Client: Which surface does my antibody Fv cover on this sigma-70 family RNA polymerase sigma factor from the Terrabacteria group?

Target: MNDAEYAQVVVMFEELASLPGGDARCERLRTQLIESCLPLTRHIALRYRGRGQAHEDLVQAASVGLVSAVNRFDLAKGKDFLAFAIPTMMGEVRKHFRDRGWD

Starting design: VH: QVQLVQSGAEVKKPGSSVKVSCKASGGSLRGLTLSWVRQAPGQGLEWMGGIEDPGIPPNYAQKFQGRVTITADESTSTAYMELSSLRSEDTAVYYCARAQETDDDGYNPYLYLIAIWGQGTTVTVSS VL: QSALTQPASVSASPGQSITISCTGTSSPFEIRGLISWYQQHPGKAPKLLIFDASDRPSGVSHRFSGSKSGNTASLTISGLQAEDEADYYCSSLPLIIPPVFGTGTKVTVL

Modelled complex:
């Protein structure tokens, strides 16, 4: 994800924060945010490659973290989304390792 | 609160190996990341590698790949860093450091934060 | 990416405020991860001063504040005191690459 792509992500969070609760556009924006950030799940999965878990399973675990991060992130707290999302995705991958054990 | 207590200073000859220990007291190593960071005299901090949950192999900085081995013994709450093929430029203070615990059992965005530091272990490599 | 760039030294008189910058290189986006700041007195281990760009651990003086904008994080020490004379390091957890430390800044109280 380059600087221009991330700036767009920030704009979408700003739009989301400006909408009243229950607005139909909220779900569209969350979907767009998740889709824009999907490449990050592959980068997170690559961090754990070659450690006994299938790549696509790691991508799926990271994707659970991404969805959680998008749904839970609060722009009003003045924090950077990636600083919140990266640990959240890595946490889900680590949970995947704990739940599956060594095969 | 957790304290990290490291093994004592060592003087080594070039070509030998050193193994530094790091014992967690007042807590466990389980479920938290632990890193090894070194500092040569008058120099900055240099991340060497780290260990995560059991079943996830350690991550090593490229500069140290092949010379560093990081292990942990959960039964004694002790982590180890072994550096082989020592050179004079490996003279440094070696720190273990780990992530901050949180009150929230379900979520910890700071799991990879280097927060709590051991006292350091001075390793001197000289002929 | 190898390091985050900080000024080598900063000095000021007691009671003044100083700001230390921490800038990522143009190649990776190091500042987009978790940003922390460490204080290190001579002969001692680093101490966590600021995490997540602006948060203070319990027991750290409110004279220390942090911020982030673009590719730069900043640490501000207000009301400078003699005991603030130390080395200061920023650090980032980038997306894939291991944690990166800044080059370090020596703060001198005149």
């Amino acid at each position: 994800m380059n600087d221009a792509e991330y700036a767009q992500v920030v704009v979408m969070f700003e739009e989301l924060a400006s909408l009243p609760g229950g607005d139909a556009r909220c779900e569209r924006l969350r979907t767009q945010l998740i889709e824009s950030c999907l490449p990050l799940t592959r980068h997170i999965a690559l961090r754990y490659r070659g450690r006994g878990q299938a790549h696509e399973d790691l991508v799926q675990a990271a994707s659970v973290g991404l969805v959680s991060a998008v749904n839970r992130f609060d722009l009003a707290k003045g924090k950077d989304f990636l600083a919140f999302a990266i640990p959240t995705m890595m946490g889900e991958v680590r949970k995947h390792f704990r739940d599956r054990g060594w095969d | 609160q957790v304290q990290l207590v490291q093994s004592g200073a060592e003087v080594k000859k070039p070509g030998s190996s050193v193994k530094v220990s790091c014992k967690a007291s007042g807590g466990s190593l389980r479920g938290l990341t632990l890193s090894w960071v070194r500092q040569a005299p008058g120099q900055g901090l240099e991340w060497m590698g780290g260990i995560e949950d059991p079943g996830i192999p350690p991550n090593y900085a490229q500069k140290f790949q092949g010379r560093v081995t990081i292990t942990a013994d959960e039964s004694t709450s002790t982590a180890y860093m072994e550096l082989s093929s020592l050179r004079s430029e490996d003279t440094a203070v070696y720190y273990c450091a780990r992530a901050q615990e949180t009150d929230d059992d379900g979520y910890n965005p700071y799991l990879y934060l280097i927060a709590i530091w051991g006292q350091g272990t001075t390793v001197t490599v000289s002929s | 990416q190898s390091a985050l760039t900080q000024p080598a030294s900063v000095s000021a008189s007691p009671g003044q405020s100083i700001t230390i910058s921490c800038t990522g290189t143009s190649s990776p986006f190091e500042i987009r991860g978790l940003i922390s700041w460490y204080q290190q007195h001579p002969g001692k281990a680093p101490k966590l001063l600021i995490f997540d760009a602006s948060d203070r651990p319990s027991g750290v003086s409110h004279r220390f504040s942090g911020s982030k904008s673009g590719n730069t994080a900043s640490l501000t020490i207000s009301g400078l005191q003699a005991e603030d004379e130390a080395d200061y390091y920023c650090s980032s957890l980038p997306l894939i690459i291991p944690p990166v430390f800044g080059t370090g800044t020596k703060v001198t109280v005149l």

Consultant: It covers a largely helical face where arginines flank aromatic and aliphatic side chains, along with neighbouring loops. All structures and binding effects here are computed, with none measured. Numbering is sequential along each chain; binder residues are marked heavy or light, and the rest belong to the target.

Client: Take heavy E52R with heavy Y107S. The glutamate forms salt bridges with R47 and R94 and hydrogen-bonds to Y48; the tyrosine rests against R72, F84 and T88. How does this variant stack up against the start?

Consultant: Far behind in predicted binding, so the start stays. No reliable bound arrangement emerges. An arginine between target arginines probably repels them, and serine gives up an aromatic surface, but either substitution could be responsible.

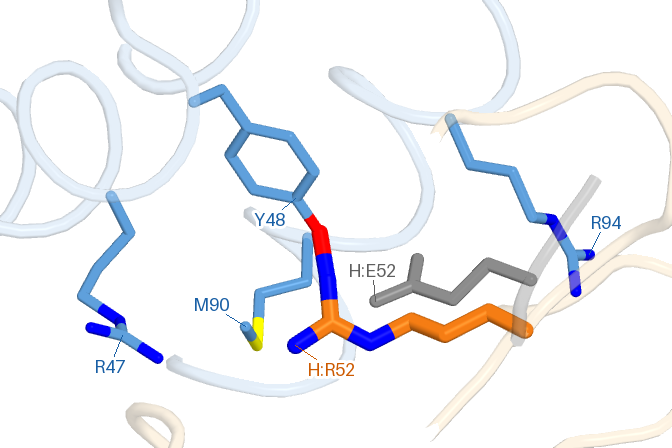
Heavy E52R by target R47, Y48, M90 and R94, with the old side chain gray, the new one orange and target residues blue. Dashes in these pictures mark polar contacts in a single prediction; the description keeps to bonds found in a majority of the models.

Client: Light D52 holds K79 through a salt bridge and a backbone hydrogen bond. What does light D52Q do to binding?

Consultant: Nothing notable in the prediction, and we keep the start. Glutamine only grazes K79 and A83. The lost charge pair seems dispensable, perhaps because light D55 also pairs with K79.

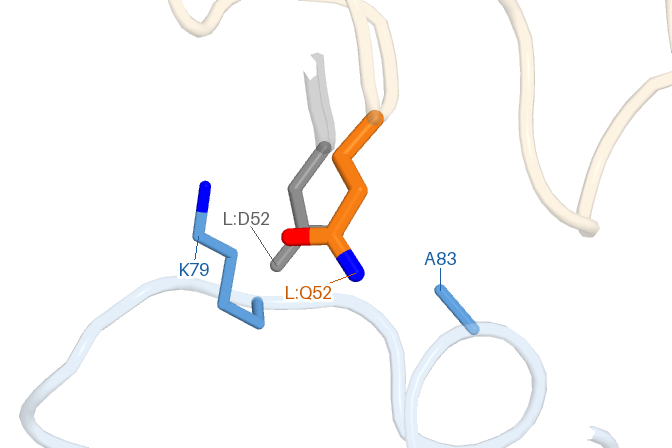
Light D52Q with target K79 and A83.

Client: Light R32 pairs with D3, lies against Y6 and L82, and bonds backbone to backbone with A83. Is light R32S enhancing, neutral or detrimental?

Consultant: Neutral, as modelled, so it is not adopted. Serine retains only the L82 contact. That suggests the long, charged side chain is not essential here.

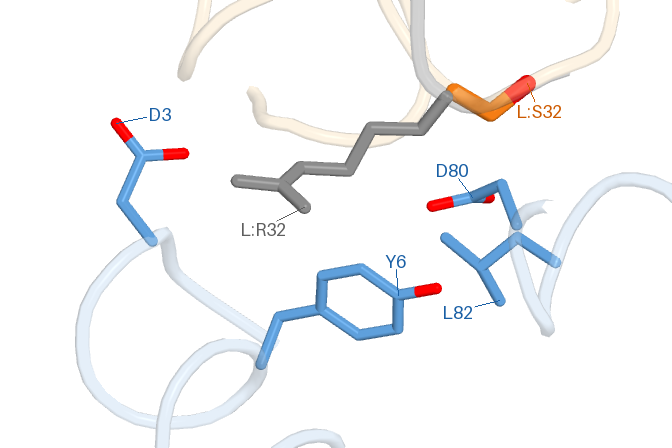
Light R32S with target D3, Y6, D80 and L82.

Client: Heavy L111 leans on R94. Does heavy L111Q hurt or help?

Consultant: Neither, by prediction, and the start remains our base. Glutamine hydrogen-bonds to R94 and the backbone of P87. Polar bonds cost the release of bound water, so they may merely compensate for the leucine's packing.

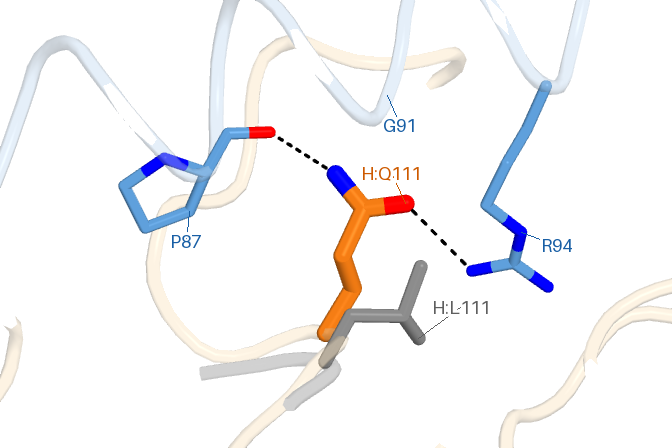
Heavy L111Q with target P87, G91 and R94.

Client: Next, heavy D53E with heavy N108Y. The aspartate forms salt bridges with R94 and R98, while the asparagine has no lasting contact. How does this variant compare?

Consultant: It is predicted to come out ahead and becomes the best design so far. Glutamate keeps both salt bridges and also lies along those arginines. Tyrosine covers P87, T88, G91 and E92, hydrogen-bonding to E92. The added buried surface probably outweighs heavy E52 losing its salt bridges, though I cannot divide the credit between the substitutions.

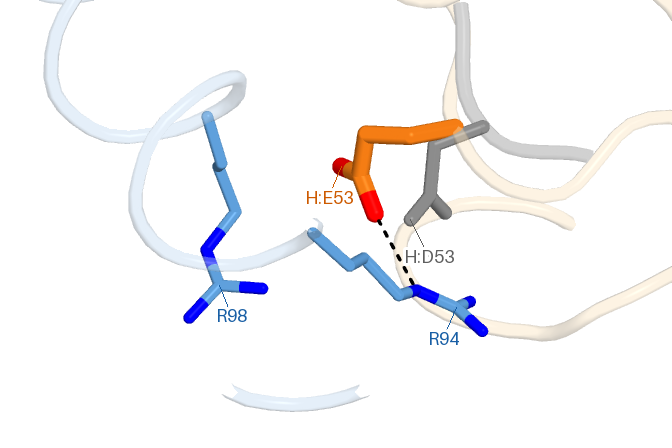
Heavy D53E with target R94 and R98.

Client: Heavy G55 just brushes F97. What does heavy G55S do?

Consultant: It strengthens predicted binding and is carried forward. Serine itself only skims F97 and R98, but heavy E52 regains its R47 salt bridge and the heavy P58 backbone bonds to R51. Replacing flexible glycine may steady this CDR-H2 loop.

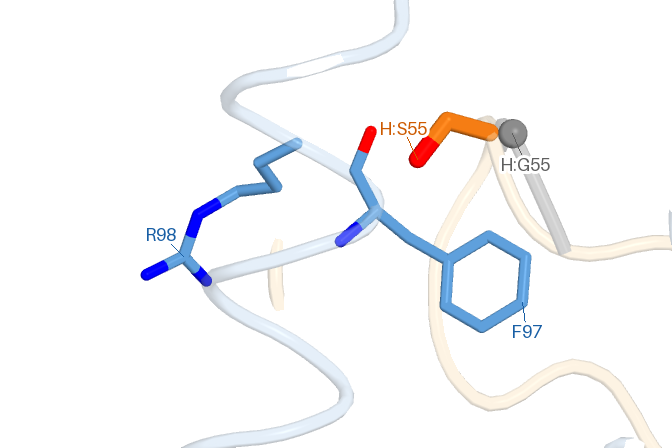
Heavy G55S with target F97 and R98.

Client: Heavy P109 sits against P87, and light P98 makes no persistent contact. How would you classify heavy P109S with light P98G?

Consultant: Enhancing, in the model, so both are kept. Serine still meets P87, glycine comes just within reach of R47, and heavy S55 now settles against F97. Removing prolines may let the CDR3 loops fit better, but the contacts explain little and neither substitution is isolated.

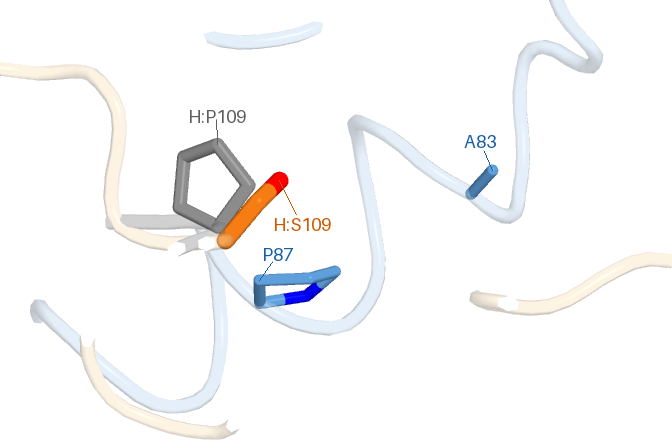
Heavy P109S with target A83 and P87.

Client: Does heavy S55G with light D52Q hurt or help? The serine touches F97, and the aspartate still holds K79.

Consultant: It is predicted to hurt, so both are dropped. Glycine hardly reaches F97, and glutamine loses the K79 salt bridge. Light D52Q alone was neutral in an earlier design, while heavy G55S helped, so the return to glycine is the likelier cause.

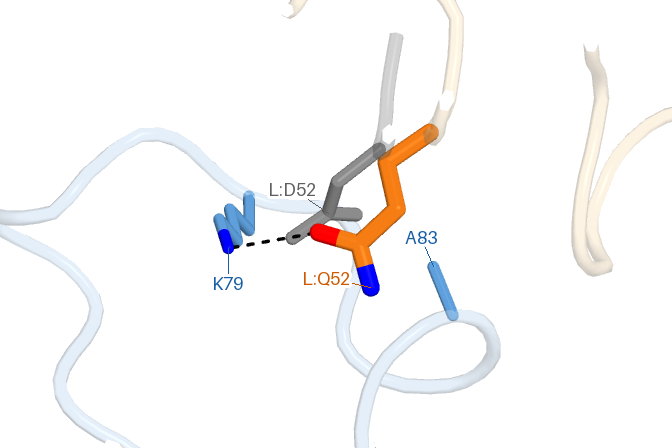
Light D52Q with target K79 and A83.

Client: Heavy Y112 contacts P87, M90 and R94 and hydrogen-bonds to the backbone of M90 and G91. How does heavy Y112F stack up against the best design so far?

Consultant: Roughly level in computed binding, and tyrosine stays. Phenylalanine lies over P87, M90 and G91 without those hydrogen bonds, suggesting that the ring matters more than the hydroxyl.

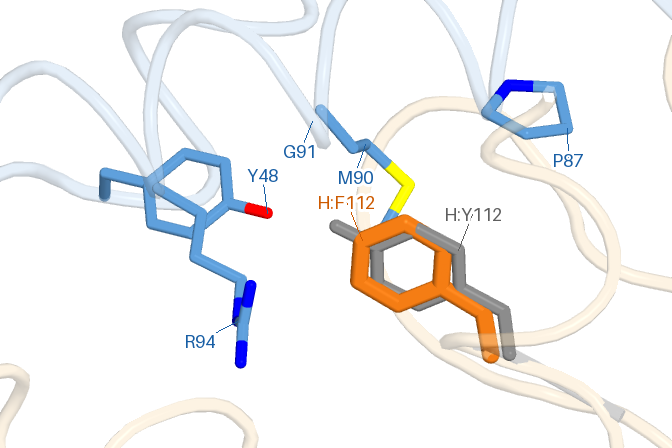
Heavy Y112F with target Y48, P87, M90, G91 and R94.

Client: Heavy I56 nestles among Y48, R94 and F97, and light I96 touches H43. What does heavy I56Y with light I96G do?

Consultant: It greatly weakens predicted binding, and neither is kept. Tyrosine retains only F97, and nearby heavy E53 loses R98. Glycine trades the H43 contact for a backbone bond to R47. The ring may be too bulky for the isoleucine's niche, though the missing light I96 side chain could also matter.

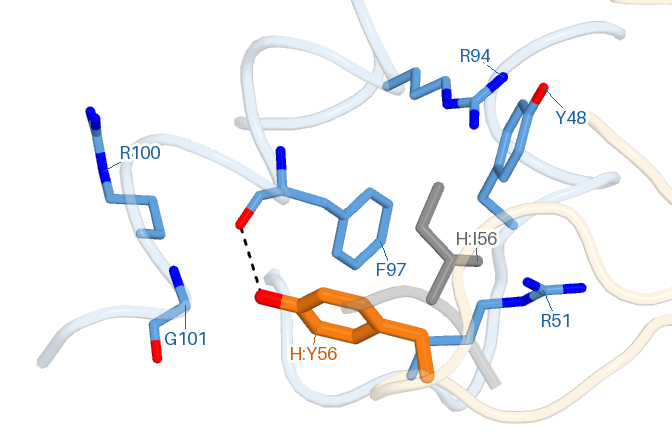
Heavy I56Y with target Y48, R51, R94, F97, R100 and G101.

Client: Heavy S55 rests on F97. Is heavy S55K enhancing, neutral or detrimental?

Consultant: The prediction is neutral, so serine stays. Lysine touches F97 and extends to G101. Since two such different residues fare alike, having a side chain here may count for more than its identity.

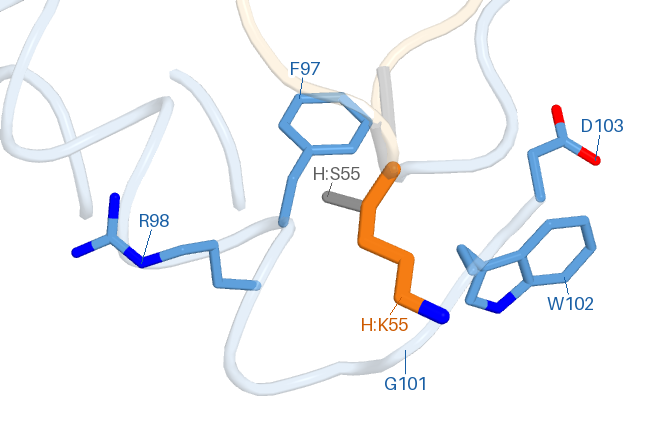
Heavy S55K with target F97, R98, G101, W102 and D103.

Client: Does heavy I56V with light R32I hurt or help? The isoleucine contacts Y48, R94 and F97; the arginine contacts D3, Y6, L82 and A83.

Consultant: It hurts badly in the prediction and is set aside. Valine keeps Y48 and F97 but loses R94, while light I32 merely grazes D80. The earlier tolerance of light R32S casts suspicion on the shorter valine, but a branched isoleucine could disturb the light loop in ways serine does not.

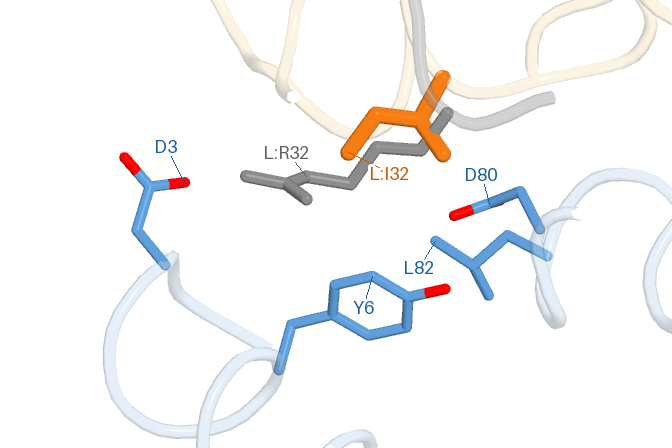
Light R32I with target D3, Y6, D80 and L82.

Client: How does heavy I56L with heavy Y108F compare? The isoleucine sits in that same niche, and the tyrosine covers P87, T88 and G91.

Consultant: Behind the best design so far in predicted binding, so we keep neither. Leucine shifts to R51 and F97, leaving Y48 and R94. Phenylalanine preserves the ring's contacts and adds K95. Leucine's different branching looks the likelier problem, although the lost tyrosine hydroxyl may contribute.

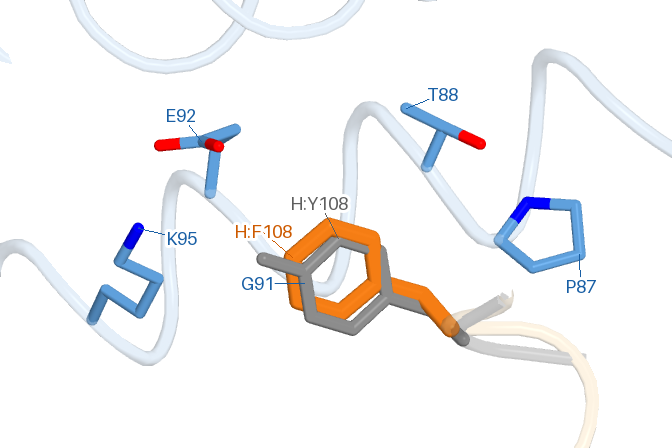
Heavy Y108F with target P87, T88, G91, E92 and K95.

Client: Heavy G106 bonds to R72 through its backbone, and light P99 has no stable contact. What does heavy G106S with light P99I do?

Consultant: Predicted binding holds steady, and the pair is not adopted. Serine keeps the R72 bond, which needs no particular side chain, and isoleucine finds no lasting partner. That probably explains the indifference.

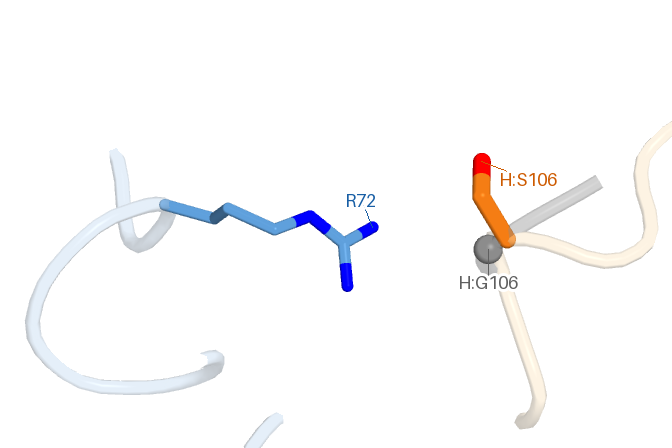
Heavy G106S with target R72.

Client: Light E30 has no sustained contact with the target. How would you classify light E30V?

Consultant: Enhancing, as computed, and it is kept. Valine makes no sustained contact either. Elsewhere, light L93 gains I86 and light S54 loses its bond to K79. The effect may be indirect, through loop shape or charge; the contacts do not settle it.

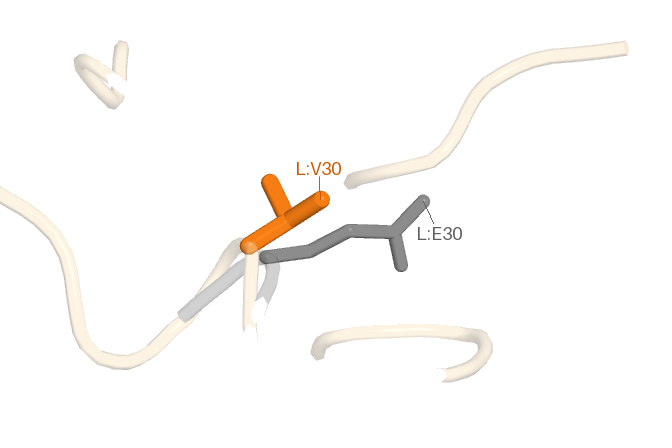
Light E30V, with no target residue near enough to draw.

Client: Which design is best overall?

Consultant: That last variant, carrying heavy D53E, G55S, N108Y and P109S with light E30V and P98G. It is predicted to bind far better than the start, with a confidently modelled interface.

Final design: VH: QVQLVQSGAEVKKPGSSVKVSCKASGGSLRGLTLSWVRQAPGQGLEWMGGIEEPSIPPNYAQKFQGRVTITADESTSTAYMELSSLRSEDTAVYYCARAQETDDDGYYSYLYLIAIWGQGTTVTVSS VL: QSALTQPASVSASPGQSITISCTGTSSPFVIRGLISWYQQHPGKAPKLLIFDASDRPSGVSHRFSGSKSGNTASLTISGLQAEDEADYYCSSLPLIIGPVFGTGTKVTVL

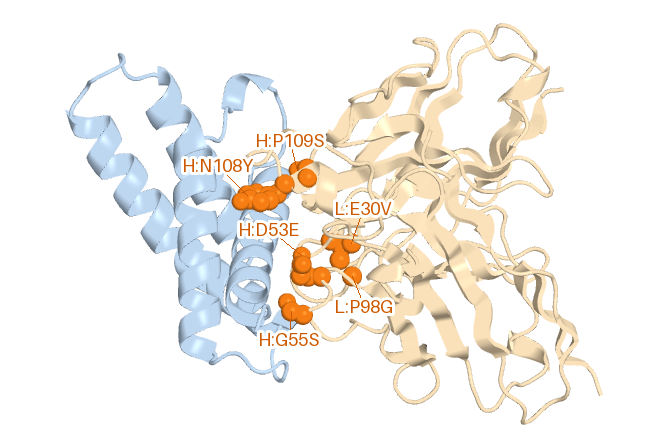
The final complex, with the target pale blue, the binder pale orange and side chains that differ from the start as orange spheres.

Client: What does this target want from a binder?

Consultant: The predictions favor acidic residues at heavy 52 and 53, facing R47 and R94, and isoleucine at heavy 56 among Y48, R94 and F97. They favor aromatic rings at heavy 107, 108 and 112 along the stretch from F84 to E92, and serine or lysine over glycine at heavy 55. Light L95 supplies hydrophobic contact with L40, H43, I44 and I86, while its loop's backbone holds R47. Valine is preferred to glutamate at light 30, and losing the prolines at heavy 109 and light 98 is favorable as a pair. The charges at light 32 and 52 each appear dispensable.

The predictions argue against glycine at heavy 55, against combining a positive heavy 52 with loss of the heavy 107 ring, and against replacing heavy I56. Larger, smaller and differently branched residues there all fare worse, though always alongside another substitution.